# Side-chain substitutions in a nanobody against a protein adenylyltransferase

Target sequence (a protein adenylyltransferase, or possibly one domain of it): MRRDAALKILREHKQELEGRYGVTRLGIFGSVARDEAAEDSDVDVVVEMAPDLFGRASLKEELETILGAKVDLVRYWRRMNHYLKRRIDMEAHYV

Starting nanobody sequence: QVKLEESGGGLVQAGRSLRLSCAASEHLSSLLLMGWFRQAPGKERESVAVIVISSGSTSYADSVKGRFTISRDNAKKTLYLQMNSLKPEDTAVYYCAALHPGETRDLSWGQGTQVTVSS

The site on the target is mostly helical. L53, F54, G55 and A57 form a largely nonpolar patch, accompanied by R20, Y21, S58, E61, E62, T65 and the loop residue D52. Residues are numbered sequentially along each chain, without an antibody numbering scheme.

At the start, binder L33, F37, V50, L99 and L107 surround target F54. Binder S47 hydrogen-bonds to the backbone of target L53, binder L32 and V52 lie against target E61, and binder T104 meets target R20.

All structures and binding effects described here are computed, not measured. Each round modifies the running best, and its substitutions carry forward only if predicted binding improves.

## Round 1: L99Y and T104I

With L99Y and T104I, both in CDR3, the nanobody is predicted to bind worse. Beforehand, L99 rests on target F54 and T104 on target R20. The variant has no reliable placement, so its contacts are unknown. Tyrosine may be too bulky beside F54, and isoleucine removes a hydroxyl near a charged residue, but the effects cannot be separated.

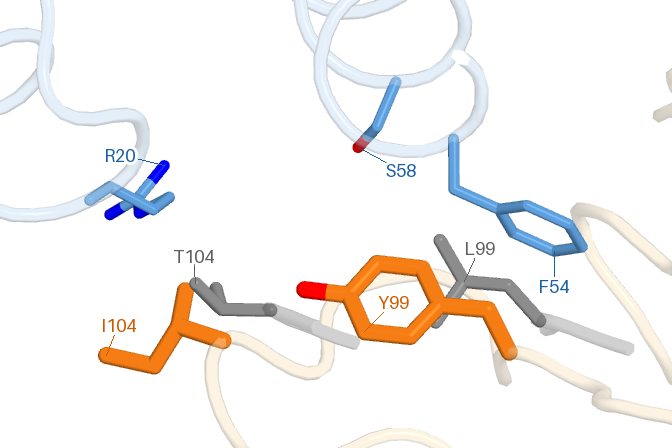
Binder substitutions L99Y and T104I, with old side chains in gray, new ones in orange, and target R20, F54 and S58 in blue. Throughout, dashed lines are the polar contacts of just the one model drawn; only those that persist from model to model count as bonds in the text.

## Round 2: S59K and T104I

Pairing S59K in CDR2 with T104I decreases predicted affinity. S59 originally grazes target L53, and the variant's binding geometry is uncertain. Lysine may bring an unwelcome charge toward that leucine. T104I, which alters the residue touching target R20, is also suspect because it appears in both rounds so far.

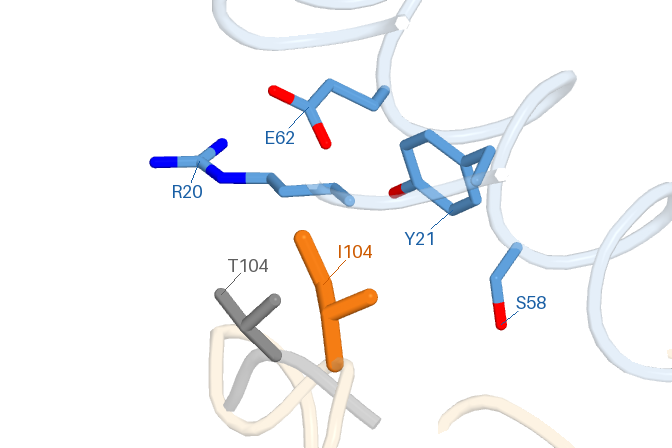
Binder T104I with target R20, Y21, S58 and E62.

## Round 3: L32F and E103D

The variant with L32F in CDR1 and E103D in CDR3 is predicted to bind better and becomes the running best. F32 keeps the leucine's contact with target E61 and also reaches target S58. Neither acidic residue at 103 holds a stable contact.

Elsewhere, binder L33, V50 and V52 lose touch with target S58, A57 and E61, respectively. The broader ring may help, or the shorter aspartate may keep its charge farther from the target's glutamates. This mixed exchange of contacts does not settle which matters.

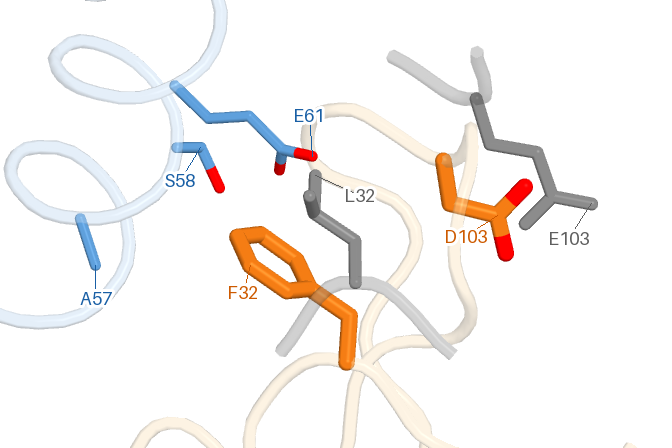
Binder L32F and E103D with target A57, S58 and E61.

## Round 4: V50Y and A98I

Predicted affinity decreases sharply with V50Y in CDR2 and A98I in CDR3. V50 sits against target L53 and F54, whereas A98 has no lasting contact. No dependable complex emerges for the variant. Tyrosine plausibly overfills the space at the nonpolar patch, although isoleucine could also disturb the base of CDR3.

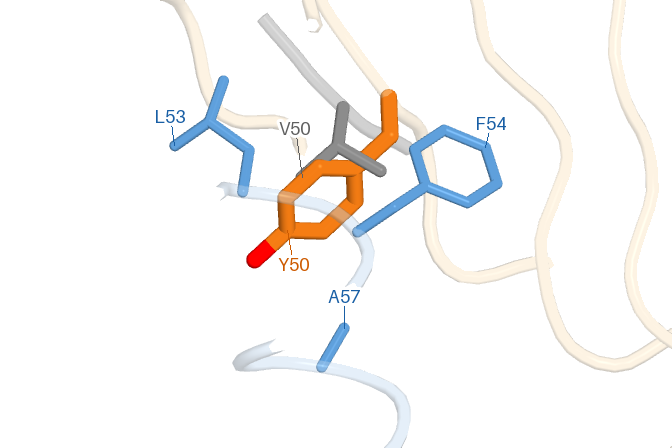
Binder V50Y with target L53, F54 and A57.

## Round 5: M34I and R105L

M34I in CDR1 and R105L in CDR3 leave predicted affinity about the same, so neither is kept. Binder residue 34 only brushes target F54 in either form. Position 105 trades a salt bridge with target D52 for packing against target Y21, suggesting that nonpolar contact can stand in for the charge pair.

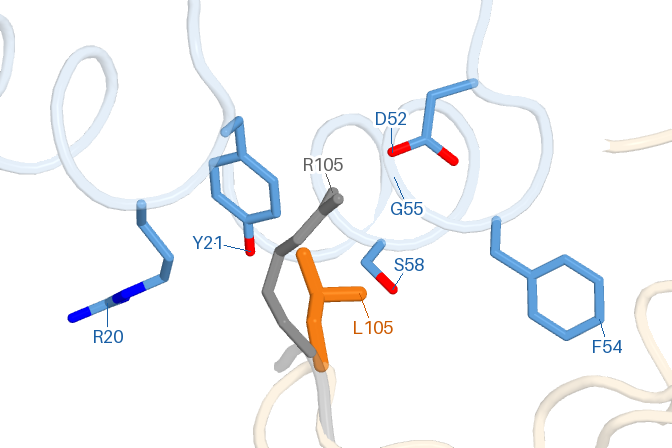
Binder R105L with target R20, Y21, D52, F54, G55 and S58.

## Round 6: G35K and L107I

With G35K in CDR1 and L107I in CDR3, the design is predicted to bind far worse. G35 lies at the fringe of target F54, and L107 presses against the same residue. The variant cannot be placed with confidence. Replacing glycine with a long, charged side chain beside a hydrophobic cluster seems the likelier cause, though it is not isolated.

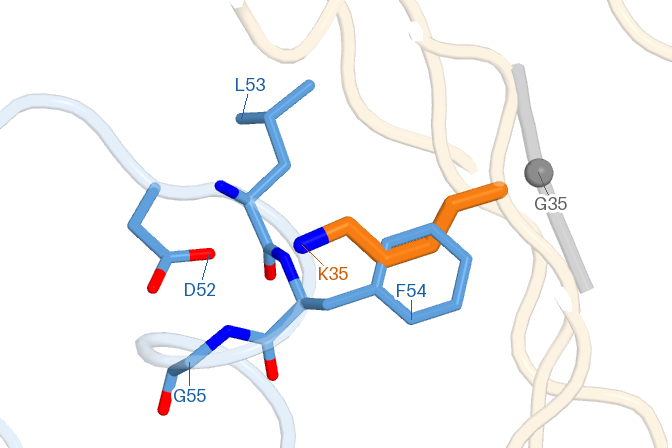
Binder G35K, laid onto the earlier design's pose, with target D52, L53, F54 and G55.

## Round 7: D103F

D103F alone increases predicted affinity and is carried forward. Where the aspartate has no steady partner, F103 lies against target E61, E62 and T65, and its backbone hydrogen-bonds to target R20. Binder T104 leaves R20, while binder R105 gains packing with target R20 and Y21 and a hydrogen bond to the R20 backbone.

Glutamates have nonpolar methylene groups beneath their charged tips, and threonine has a methyl group. The ring probably exploits that surface, while also removing a negative charge from an acidic neighborhood.

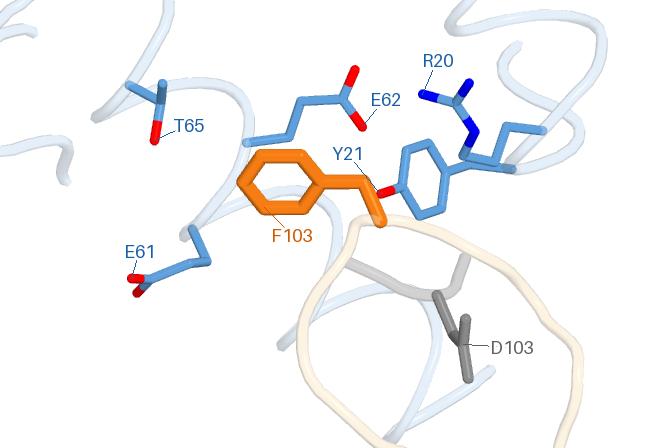
Binder D103F, with the old binder laid onto the new pose, beside target R20, Y21, E61, E62 and T65.

## Round 8: L33P and L107S

A large decrease in predicted affinity follows L33P in CDR1 and L107S in CDR3. Both leucines touch target F54, and L33 also meets target A57. The new contacts cannot be read reliably. Serine offers little nonpolar surface and proline constrains the backbone, so either could break up the enclosure around F54.

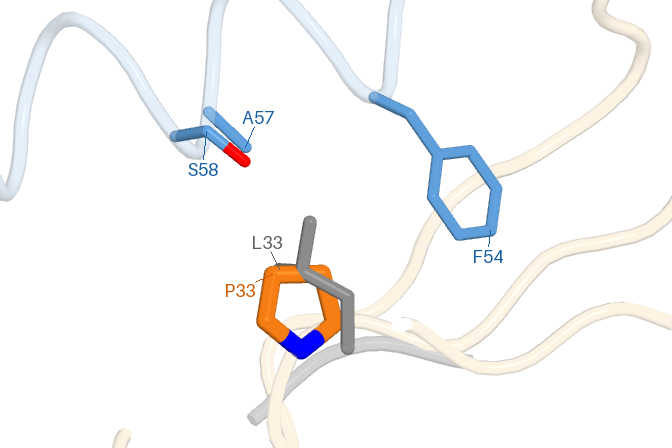
Binder L33P, laid onto the earlier design's pose, with target F54, A57 and S58.

## Round 9: L33V and F103L

The combination of L33V and F103L is predicted to bind worse. V33 retains target F54 and A57 and adds S58. L103, however, merely skims target R20, losing the hydrogen bond and the packing on target E61, E62 and T65.

Other contacts shift too: binder V52 and S54 engage target E61, while binder S47 loses its hydrogen bond to target L53. The loss at 103 is the most apparent explanation, but valine may contribute.

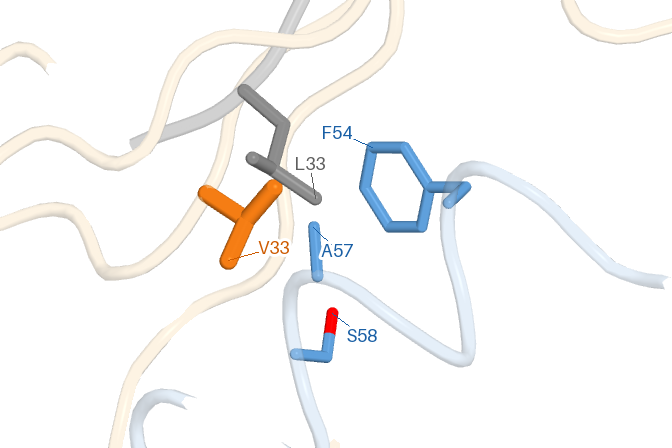
Binder L33V with target F54, A57 and S58.

## Round 10: F103P and L107P

Introducing F103P and L107P into CDR3 greatly decreases predicted affinity. They remove the ring lying on target E61, E62 and T65 and a leucine bordering target F54, and no trustworthy arrangement results. Proline restricts backbone angles and lacks an amide hydrogen, so the loop's shape may suffer as well.

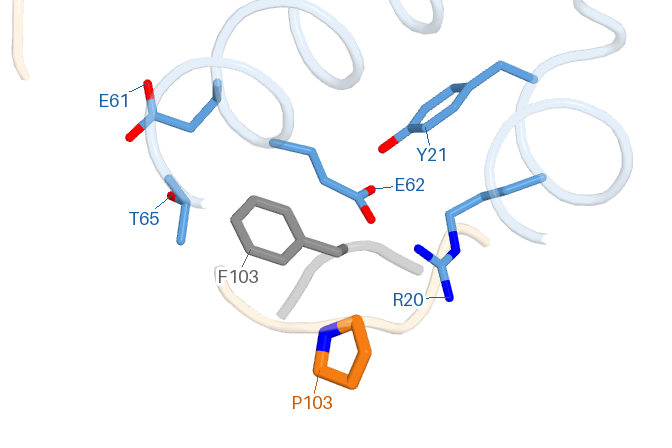
Binder F103P, laid onto the earlier design's pose, with target R20, Y21, E61, E62 and T65.

## Round 11: F103L and L107I

With F103L and L107I, the nanobody is predicted to bind worse. I107 still touches target F54, but L103 makes no persistent contact, and binder R105 loses its hydrogen bond to target R20. As in round 9, leucine fails to reproduce the phenylalanine's contacts, suggesting that size or flatness matters here beyond hydrophobicity.

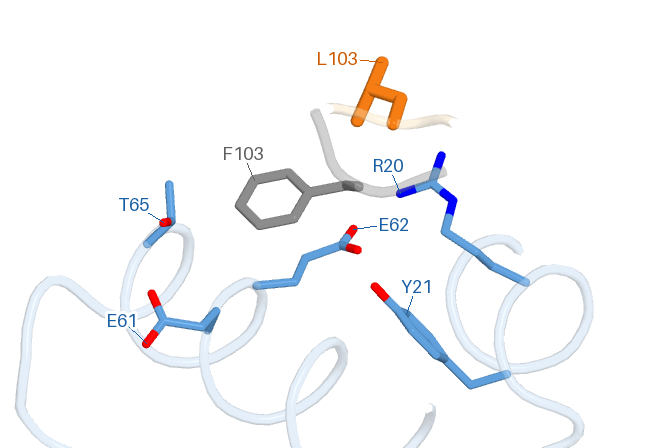
Binder F103L with target R20, Y21, E61, E62 and T65.

## Round 12: F32L and R105Y

Predicted affinity increases with F32L and R105Y, and both enter the running best. The restored L32 keeps target E61 but gives up S58. Y105 forgoes the arginine's salt bridge to target D52 and hydrogen bond to target R20. It still packs against target R20 and Y21, extends to F54, G55 and S58, and hydrogen-bonds to the G55 backbone.

Binder L33, V50 and S59 also gain contacts with target S58, A57 and L53, respectively, while binder S47 loses its hydrogen bond to L53. Tyrosine appears to suit the opening left by the target's glycine, but this round cannot divide the credit between the substitutions.

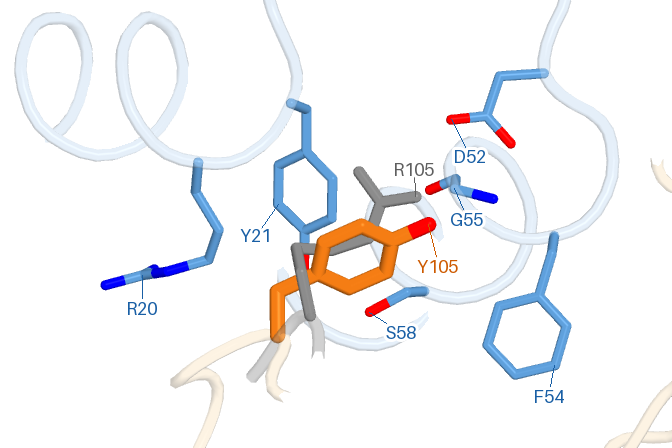
Binder R105Y with target R20, Y21, D52, F54, G55 and S58.

## Round 13: L32N and L99M

L32N together with L99M gives a design predicted to bind far worse. N32 retains only a faint contact with target E61, and M99 meets target S58 in place of F54. Both positions give up their leucine's packing, and either loss could account for the decrease.

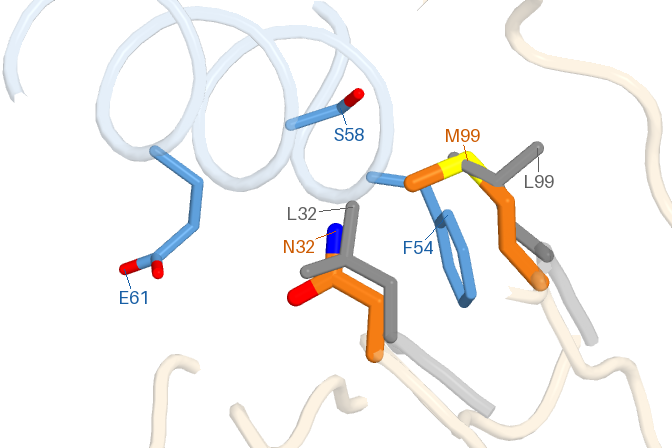
Binder L32N and L99M with target F54, S58 and E61.

## Round 14: L33Q and S59I

Predicted affinity decreases steeply with L33Q and S59I. In the running best, L33 covers target F54, A57 and S58, and S59 touches target L53. The variant's position is unresolved. Burying a polar amide against the nonpolar patch is a plausible cost, and the branched isoleucine may crowd L53.

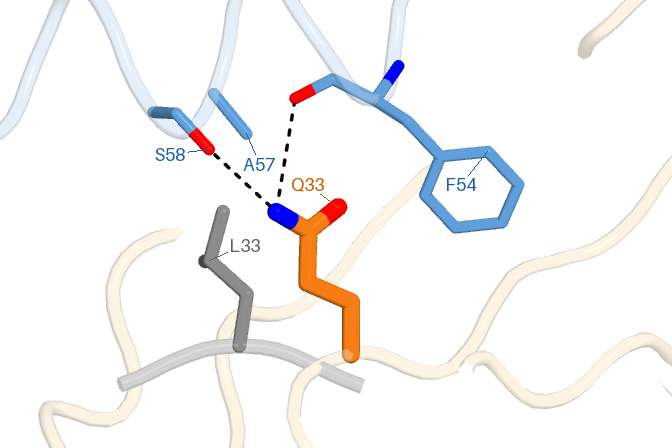
Binder L33Q with target F54, A57 and S58.

## Round 15: L107I

On its own, L107I leaves predicted affinity essentially unchanged and is not kept. Isoleucine contacts target F54 as leucine does, while binder A97 gains contact with F54 and binder V50 loses target A57. This tolerance points toward G35K in round 6 and F103L in round 11 as the harmful substitutions, although the surrounding sequences differ.

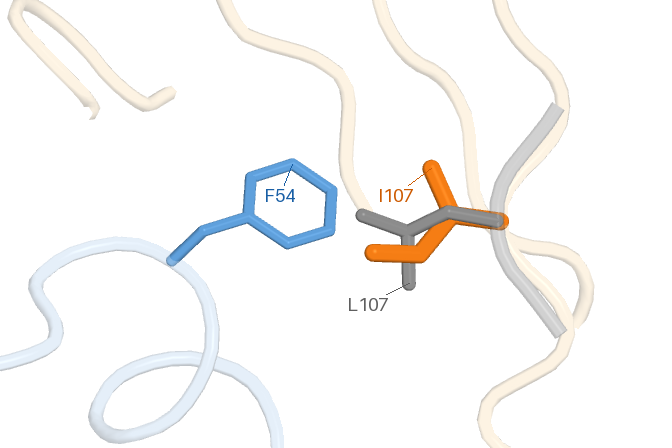
Binder L107I with target F54.

## Round 16: A97W

With A97W at the base of CDR3, the design is predicted to bind far worse. The alanine only just reaches target F54, and the tryptophan variant has no convincing bound position. A light contact need not mean spare room: the large indole probably crowds F54 or the binder residues around it.

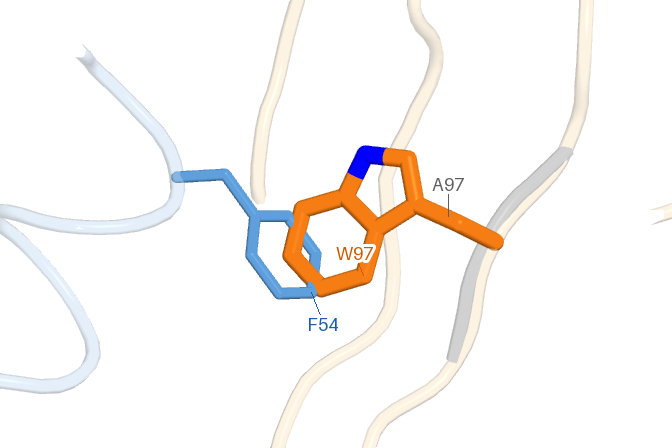
Binder A97W, laid onto the earlier design's pose, with target F54.

## Round 17: L32F

L32F by itself decreases predicted affinity. The ring again adds target S58 to the contact with E61, and binder S47 and Y105 gain hydrogen bonds to target L53 and D52. However, binder V50, S59 and L99 lose packing with target A57, L53 and F54, respectively.

The ring may shift the binder away from its best fit on the nonpolar patch. Restoring leucine therefore probably contributes to the gain in round 12. The gain in round 3 may reflect E103D, or a preference at 32 that depends on CDR3.

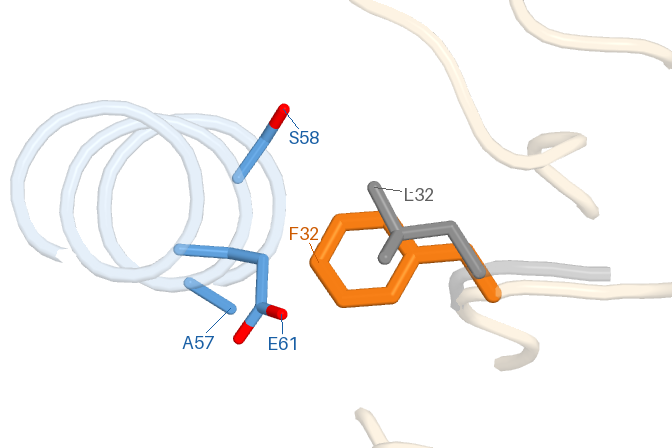
Binder L32F with target A57, S58 and E61.

## Round 18: L32N and F103R

Combining L32N with F103R causes a large decrease in predicted affinity. N32 leaves target E61 and only grazes S58. R103 finds no stable partner, even though the ring it replaces rests on target glutamates. Binder Y105 loses target S58 and gains a hydrogen bond to target D52. Lost packing at 32, 103 or both probably explains the result, and the added positive charge yields no salt bridge to compensate.

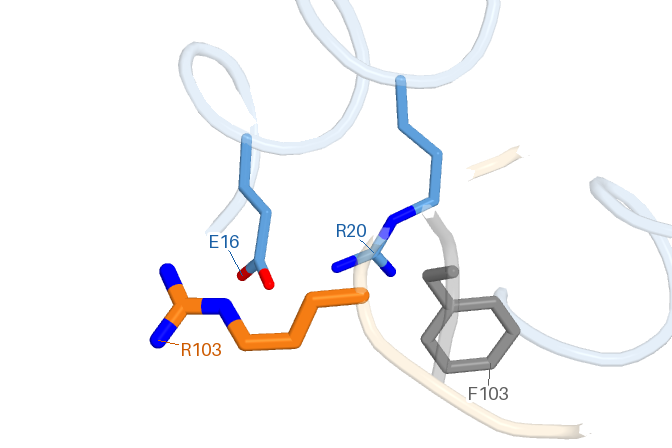
Binder F103R, with the old binder laid onto the new pose, beside target E16 and R20.

## Round 19: L99P and Y105N

The variant with L99P and Y105N is predicted to bind about as well, so the running best stands. P99 maintains contact with target F54, while N105 keeps only target R20. Binder F103 gains packing on R20 but loses target T65, and binder L32 loses target E61. The contacts do not explain why so much lost packing costs so little.

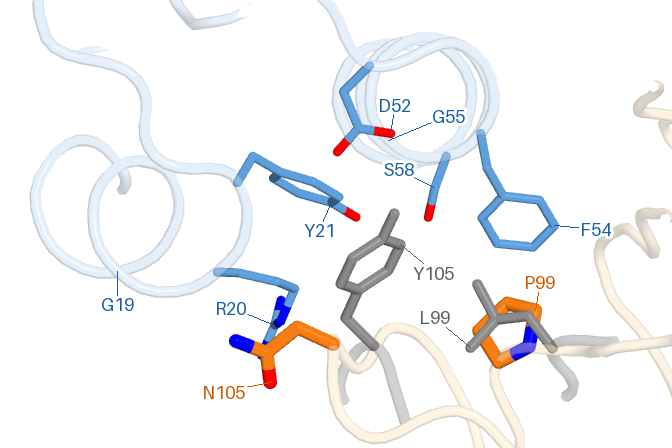
Binder L99P and Y105N with target residues including R20, Y21, F54, G55 and S58.

## The final design

The overall best is the design from round 12: QVKLEESGGGLVQAGRSLRLSCAASEHLSSLLLMGWFRQAPGKERESVAVIVISSGSTSYADSVKGRFTISRDNAKKTLYLQMNSLKPEDTAVYYCAALHPGFTYDLSWGQGTQVTVSS

It differs from the start by E103F, reached through aspartate, and R105Y. It is predicted to bind far better than the starting nanobody, with moderate confidence in the modelled interface.

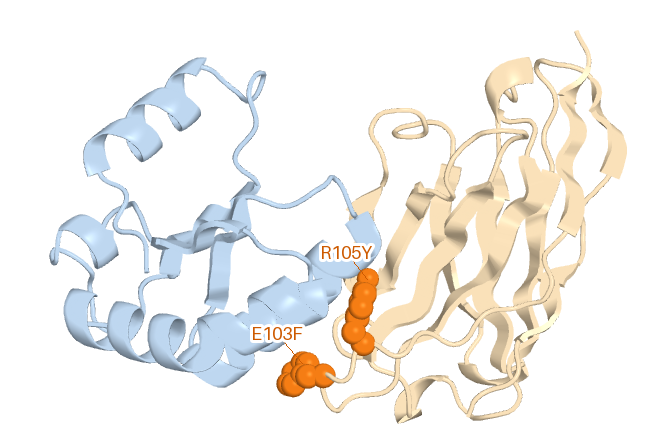
The final complex, with the target in pale blue, the binder in pale orange, and the side chains that differ from the start as orange spheres.

## What this target wants from a binder

The predictions favor a close-fitting nonpolar enclosure for target F54, built from binder L33, F37, V50, L99 and L107. Binder S47 and S59 border target L53, and in the final model S47 hydrogen-bonds to the F54 backbone. Isoleucine is tolerated at 107, as is proline at 99 when paired with Y105N.

The clearest predicted gain comes from phenylalanine at binder 103, lying across target E61, E62 and T65. Every variant replacing it with leucine, proline or arginine fares worse, though each carries a second substitution. In the final sequence, binder 32 favors leucine over phenylalanine against target E61. Tyrosine at binder 105 links target R20 and Y21 to the F54 patch, but this position appears more permissive than its contacts suggest.

The predictions argue against a bulky side chain at binder 97. Paired substitutions also caution against bulk at 50, lysine at 35, polar residues at 32, 33 or 107, proline at 33 or 107, and isoleucine at 104.